User: The target is an ATPase from Salinicoccus.

Target sequence: MKTVYSKDQEAAYQTLSLTIEAAPRDIFHYLGTTEGISQWFPQLAFSTEDNILKLIFDLGDGNYEEMTVEEYDEPNAIGFTWDTGYVRLILEPDGQNTILTLEERLPFEFGNIPQDFTGWQFQVRNIKHISETGSPKEMGDADFKEQEAKAAKELDL

Starting binder: MSEEDRELIRRIRRLIIGELLSIAQELGYLAIKYGLPREEEMRKFYAIAREALEALEEIKRAF

A model of the two together, with the target as the first chain:
Amino acid sequence: MKTVYSKDQEAAYQTLSLTIEAAPRDIFHYLGTTEGISQWFPQLAFSTEDNILKLIFDLGDGNYEEMTVEEYDEPNAIGFTWDTGYVRLILEPDGQNTILTLEERLPFEFGNIPQDFTGWQFQVRNIKHISETGSPKEMGDADFKEQEAKAAKELDL
Amino acid sequence: MSEEDRELIRRIRRLIIGELLSIAQELGYLAIKYGLPREEEMRKFYAIAREALEALEEIKRAF
Repeated sequence: MKTVYSKDQEAAYQTLSLTIEAAPRDIFHYLGTTEGISQWFPQLAFSTEDNILKLIFDLGDGNYEEMTVEEYDEPNAIGFTWDTGYVRLILEPDGQNTILTLEERLPFEFGNIPQDFTGWQFQVRNIKHISETGSPKEMGDADFKEQEAKAAKELDL
Repeated sequence: MSEEDRELIRRIRRLIIGELLSIAQELGYLAIKYGLPREEEMRKFYAIAREALEALEEIKRAF
């Protein structure tokens, strides 16, 4: 997986890219449907209110927070607000495979940027695994706290 | 309530929500690495977060 960090005066950015041995439509099922997304991020679900597509973060007992789905181009891309930030996933065919690119922007007022960037890095690995095998497991040897510390150091946060 | 106080309340709320989104991802990682999470402990964490968010809304509604 290739990881690139950057920042400007207002926000931090990451770009993640990796190859997935599956077709874009099969991968998009895991990104753009409640059945799919809940297998790697159980708190998330999609909802439509007044013809506006929302991504719901479930807090339990009927409580939730809403993100707005601003891009929904099946099977090529999905983008949604992420608290004060934004997350975009892009699928590009590469022969029988797909290149997944995740782009994330978090303003500096976002809570813990290194933690959130690292979280999405592991989620992208989950998306690859589930798309290739139908199973949500297999994290490899990567350590969350080591990767979080590396992100914080590279961004000077 | 002043506009500055309203802005502070919005900022605190955004920080709590951002932290919850990030923590959920780290807890998901731990669940995969060490097996299924204890659902009761996860529910307790989210219940505390909900109480904090509701308290902020009650403060906002009082004005």

All structures and outcomes here are computed predictions, with nothing measured in a lab.

The first trial is Q25E. Binder Q25, in helix 1, lies against target F41, G119, W120 and Q123 and hydrogen-bonds to D116 and the W120 backbone. True or false: the variant and the starting design are predicted to bind about equally?

Advisor: False; predicted binding is far worse, so the start remains the running best. The variant has no reliable pose. Glutamate probably suffers from losing the amide's hydrogen-bond donor and bringing negative charge beside target D116.

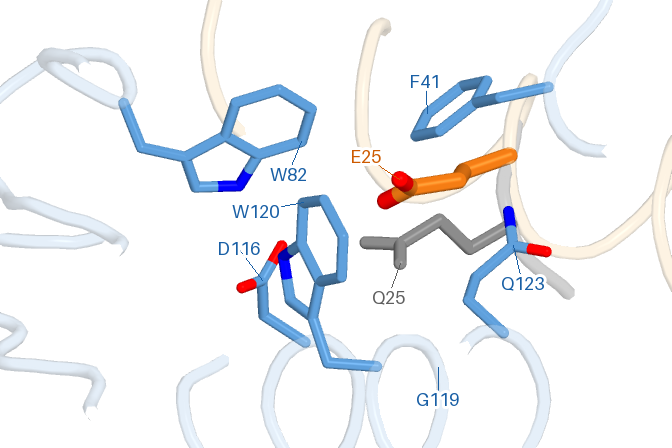
Q25E laid onto the earlier pose, with the old side chain gray, the new one orange, and target F41, W82, D116, G119, W120 and Q123 blue. Each close-up shows one of several predicted models, with close polar atoms joined by dashes; the text goes by what most predictions agree on, which may be fewer bonds.

User: Binder A24 rests against target F57. Is A24M predicted to outperform the running best?

Advisor: No, it underperforms and is dropped. Its placement is uncertain, but methionine may need more room than this spot offers.

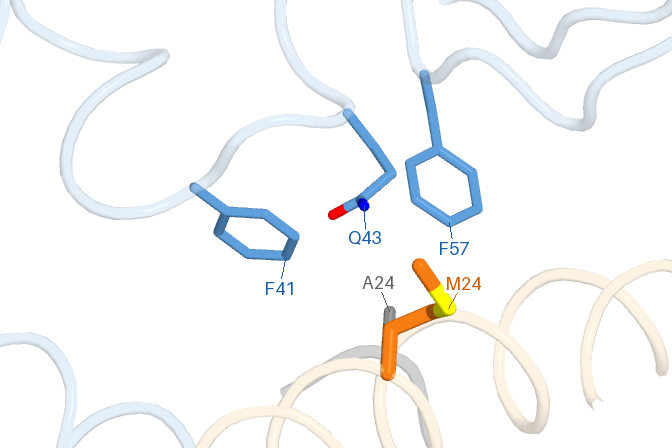
A24M with target F41, Q43 and F57.

User: Binder S22 touches target Q115 and hydrogen-bonds to D116. Is the S22R version a better binder?

Advisor: No, it is predicted to be a poorer one, with no dependable pose. Arginine could in principle pair with target D116, but its bulk may outweigh that attraction.

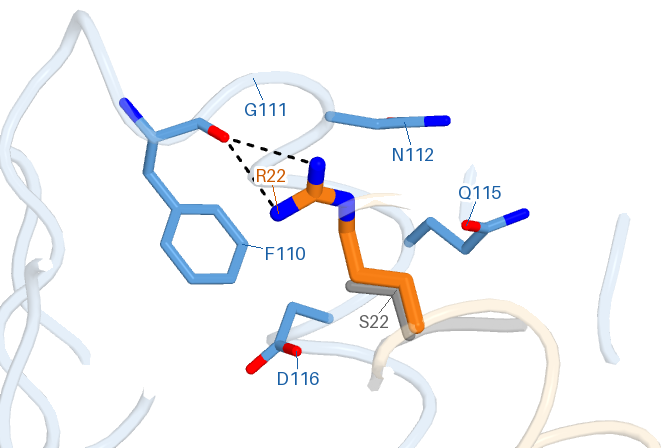
S22R with target F110, G111, N112, Q115 and D116.

User: Binder Y29 sits against target F122 and F144 and hydrogen-bonds to the backbone of A142 and F144. What is the net effect of Y29E?

Advisor: A net loss in predicted binding. The new contacts cannot be read reliably, though a charged side chain is probably a poor substitute for a ring among aromatic neighbours.

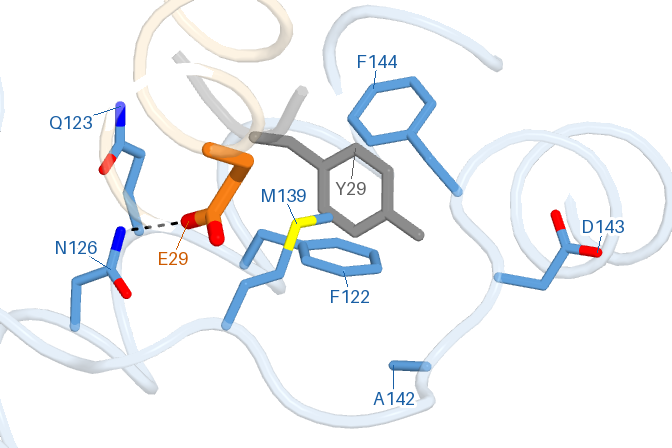
Y29E with target F122, M139, A142 and F144.

User: Binder R14, in helix 1, touches target T84. Does R14H make the binder stick better?

Advisor: Yes, predicted binding improves, and this becomes the running best. H14 keeps the contact with target T84 and also meets D83, forming a hydrogen bond. The compact ring may reach this loop more neatly than a long, flexible arginine.

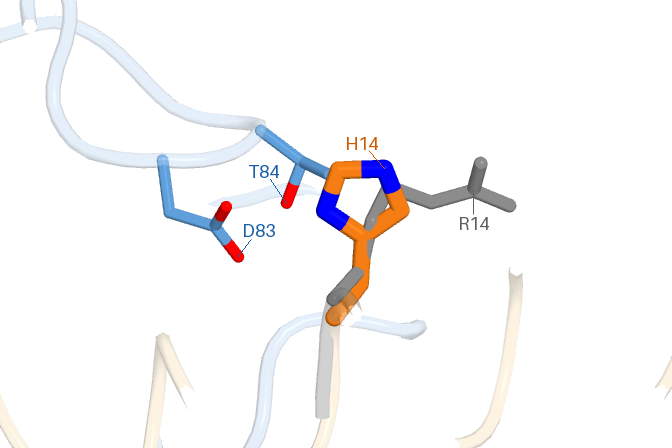
R14H with target D83 and T84.

User: Next come I23T and R38Q together. Binder I23 grazes target Q115, while binder R38, in helix 2, has no consistent contact. True or false: this variant and the running best bind about equally?

Advisor: True, they are predicted to bind about equally, and neither mutation is kept. T23 still grazes target Q115, Q38 meets target P42, and binder L20 gains target F57 and L59. Added contacts need not bring an advantage.

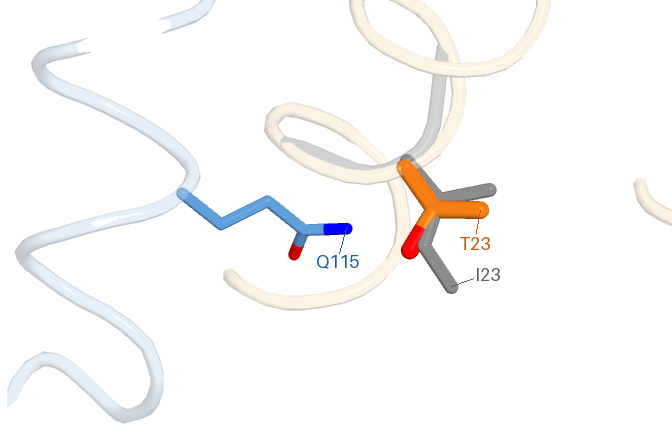
I23T with target Q115.

User: Binder S22 contacts target Q115 and D116, and binder Y46, in helix 2, lies on target Q43, F57 and L59. Does S22Y with Y46V outperform the running best?

Advisor: No, it is predicted to underperform badly and has no trustworthy pose. Tyrosine may crowd position 22, and valine may give up packing at 46, but their effects cannot be separated.

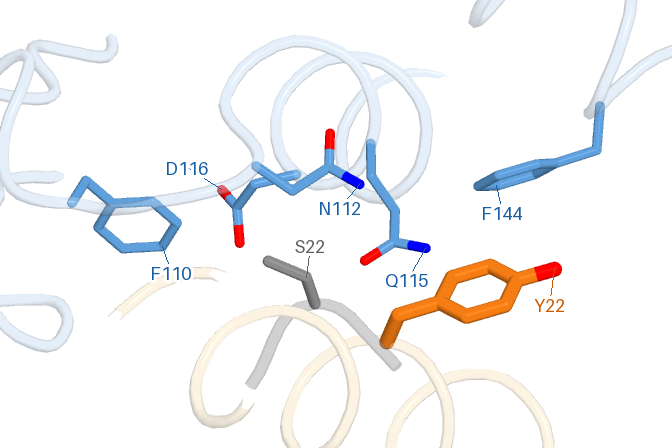
S22Y with target F110, N112, Q115, D116 and F144.

User: Q25F replaces the binder glutamine that hydrogen-bonds to target D116 and the W120 backbone. Is this version a better binder?

Advisor: No, it is expected to be far poorer. No pose is convincing, but phenylalanine cannot make those hydrogen bonds, and the nearby aromatic residues apparently do not compensate.

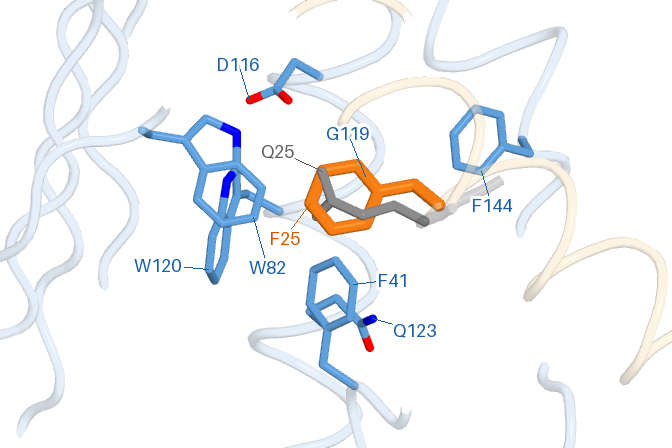
Q25F with target F41, W82, D116 and W120.

User: What is the net effect of S22Q with I32Y? Binder S22 contacts target Q115 and D116, and binder I32 leans on target E138 and M139.

Advisor: A large loss in predicted binding, with the pose unresolved. This fits limited room at position 22, although the bulky ring at 32 could also be responsible.

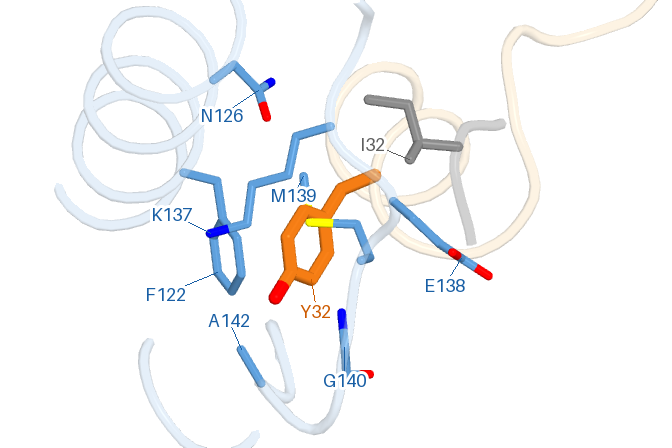
I32Y laid onto the earlier pose, with target F122, K137, E138 and M139.

User: Binder L8 has no lasting target contact, while S22 touches target Q115 and hydrogen-bonds to D116. Does L8F with S22G make the binder stick better?

Advisor: Yes, predicted binding improves greatly, and both mutations join R14H in the running best. F8 makes no stable contact, and G22 only brushes target Q115 and D116. Binder L20 gains target F57, A24 gains target Q43, and L21 trades target D83 for F110, while binder Y46 leaves target Q43 and F57. Removing the serine side chain may let helix 1 settle differently, consistent with the losses in variants carrying larger residues there. Still, neither mutation is isolated.

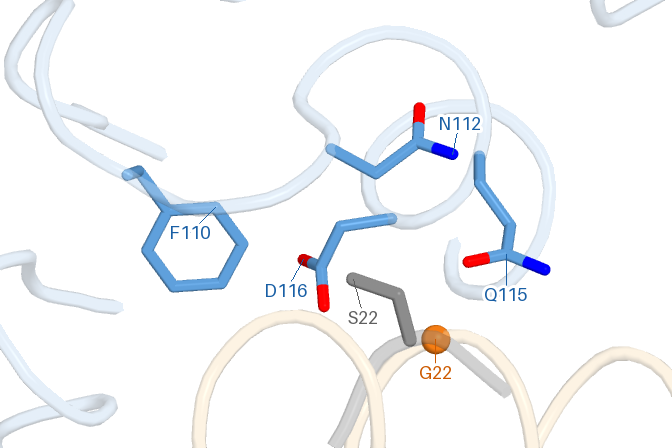
S22G with target F110, N112, Q115 and D116.

User: Binder E41, in helix 2, only skims target P42 and Q43. True or false: E41P and the running best bind about equally?

Advisor: False; modelled binding is far worse. P41 has no regular target contact, and the interface shifts: binder L21 loses target F110 and A24 loses target F41 and Q43, despite new hydrogen bonds from binder I23 and Y46. Proline lacks a backbone NH and may distort the helix.

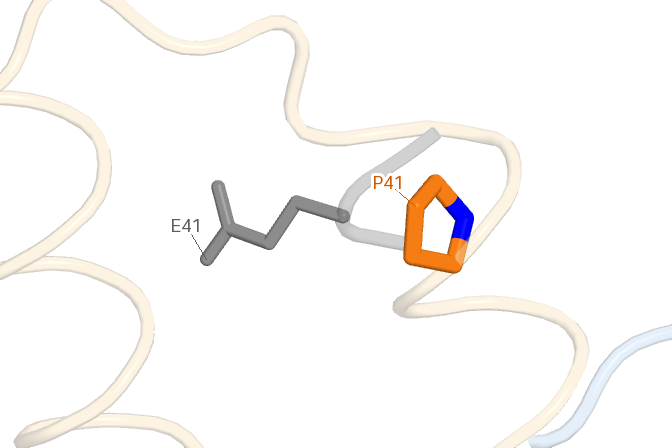
E41P, with the old binder laid onto the new pose and no target residue near enough to draw.

User: Binder K44, also in helix 2, makes no persistent target contact. Does K44R outperform the running best?

Advisor: No, predicted performance is on par, so K44 stays. Arginine does not engage the target either, and it preserves the charge, which probably explains the tie.

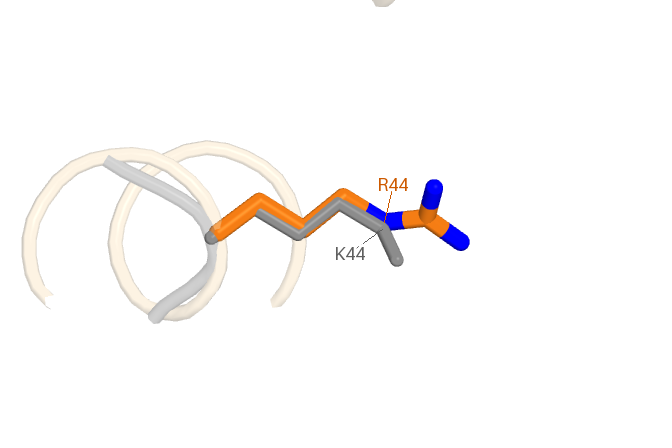
K44R, with no target residue near enough to draw.

User: In the running best, binder R38 now touches target P42 and hydrogen-bonds to the backbone of target S38 and Q39. Is the R38H version a better binder?

Advisor: No, it is predicted to be much poorer. H38 loses those contacts, and binder L21 and A24 lose the same partners as with E41P. Histidine may be too short to reach the target backbone. The neutral trial containing R38Q came before arginine had these bonds to lose.

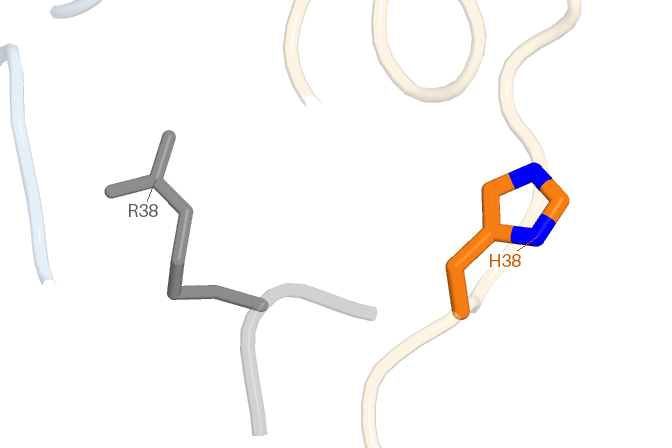
R38H, with the old binder laid onto the new pose and no target residue near enough to draw.

User: Binder Y46 now lies along target D58, L59 and G60, hydrogen-bonding to D58. What is the net effect of Y46R?

Advisor: Essentially none on predicted binding, so Y46 stays. R46 forms a salt bridge with target D58 and touches G60, perhaps trading ring packing for charge attraction, or perhaps this position simply contributes little.

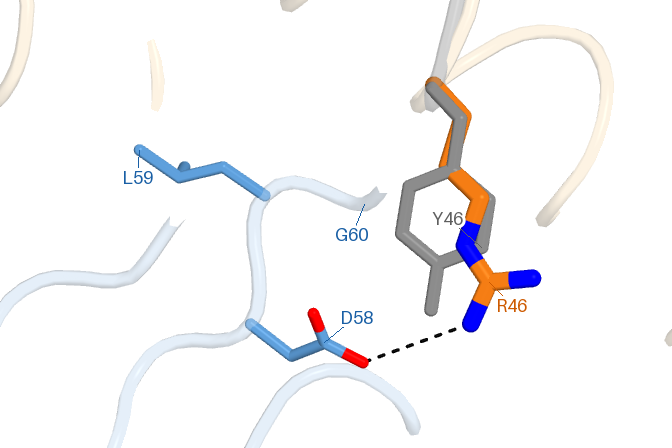
Y46R with target D58, L59 and G60.

User: Binder E26 forms a salt bridge with target K145, hydrogen-bonds to Q115 and touches F144, but sits near the like-charged E148. Does E26H make the binder stick better?

Advisor: No, predicted binding becomes far worse. H26 touches target F144 and K145 without the salt bridge or hydrogen bond. Binder E19 gains bonds to target N112 and Q115, while binder L20, A24 and Y29 lose some packing. Glutamate's polar interactions seem to outweigh any repulsion from target E148.

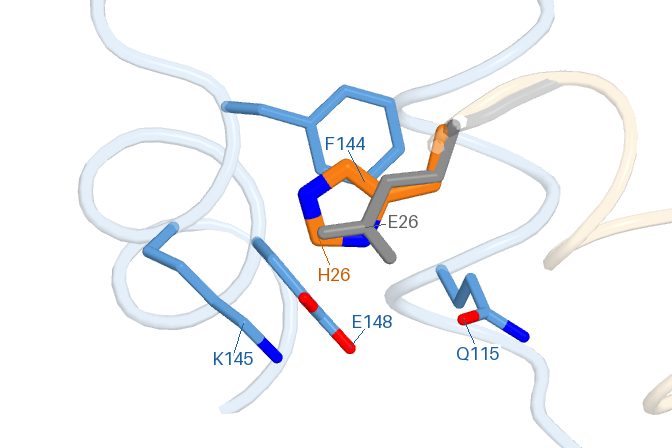
E26H with target Q115, F144, K145 and E148.

User: Now Q25N comes with Y46R. Binder Q25 bonds to target D116 and the W120 backbone, and binder Y46 to target D58. True or false: binding stays about equal?

Advisor: False; it is predicted to be worse. N25 still touches target F41 and G119 but hydrogen-bonds to Q123 instead, while R46 again pairs with target D58. Since Y46R alone is neutral, Q25N is the likely cause, perhaps because the shorter amide cannot reach glutamine's partners.

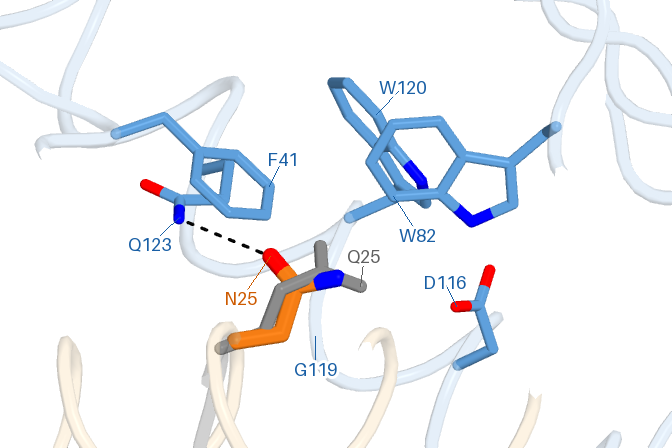
Q25N with target F41, D116, G119, W120 and Q123.

User: Binder Y46 hydrogen-bonds to target D58 and rests on D58, L59 and G60. Does Y46N outperform the running best?

Advisor: No, predicted performance is on par, and Y46 is retained. N46 only lightly touches target L59 and G60, and binder A24 loses target Q43. Giving up the ring and its hydrogen bond makes little difference, which suggests that position 46 carries little of the interface in this pose.

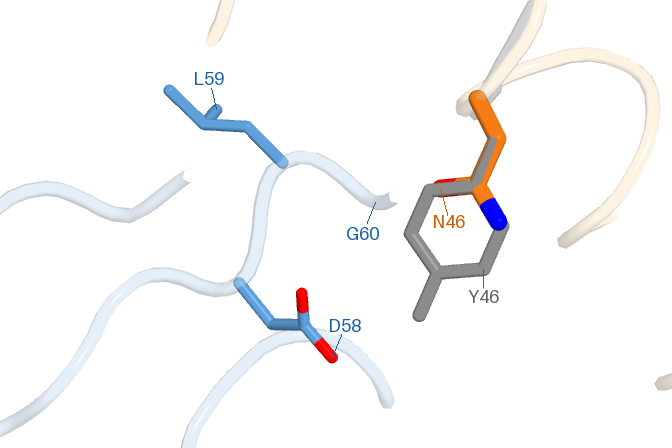
Y46N with target D58, L59 and G60.

User: Binder Q25 hydrogen-bonds to target D116 and the W120 backbone, and binder A49, in helix 2, touches target L59. Is the version with Q25Y and A49V a better binder?

Advisor: No, it is predicted to fall far behind. Y25 packs broadly and hydrogen-bonds to target W82, D116 and W120, and V49 keeps target L59, so the local contacts do not explain the loss. However, binder A24 loses target F41 and Q43, and binder K33 loses its salt bridge to target D143. The ring may displace helix 1, though A49V could contribute.

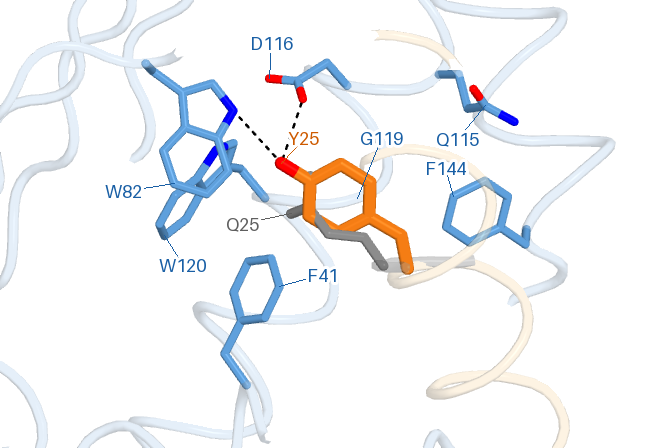
Q25Y with target F41, W82, D116, G119, W120 and F144.

User: Which design is best overall?

Advisor: The one carrying L8F, R14H and S22G. It is predicted to bind far better than the start, and its interface is modelled with confidence.

Final binder: MSEEDREFIRRIRHLIIGELLGIAQELGYLAIKYGLPREEEMRKFYAIAREALEALEEIKRAF

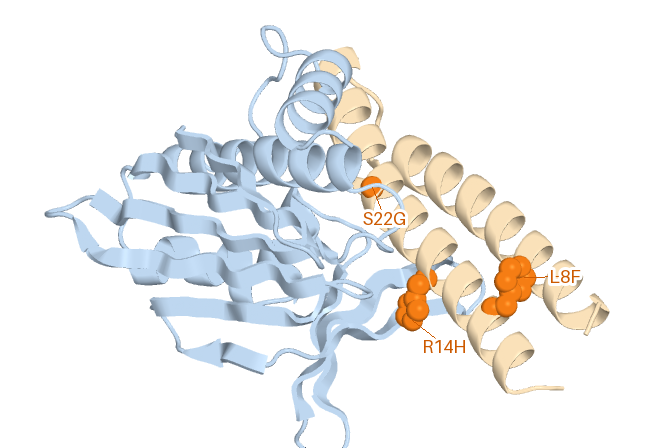
The whole final complex, with the target pale blue, the binder pale orange, and the side chains that differ from the start as orange spheres.

User: What does this target want from a binder?

Advisor: The predictions favor a closely fitting helix 1. They prefer glutamine at binder position 25, bonding to target D116 and the W120 backbone, glutamate at 26, paired with target K145, and tyrosine at 29, against target F122 and F144. Histidine at 14 suits target D83 and T84. Small residues appear best at 22 and 24, although glycine's gain at 22 is seen only together with L8F. Binder L20 and L21 supply hydrophobic packing around target F57, but no trial tests them.

In helix 2, the predictions favor arginine at 38, reaching the backbone of target S38 and Q39. Binder position 44 accepts lysine or arginine, and 46 accepts tyrosine, arginine or asparagine in the final pose. They disfavor bulk at 22 or 24, an acidic, shorter or aromatic residue at 25, histidine at 26 or 38, glutamate at 29, and proline at 41, even though that position hardly meets the target.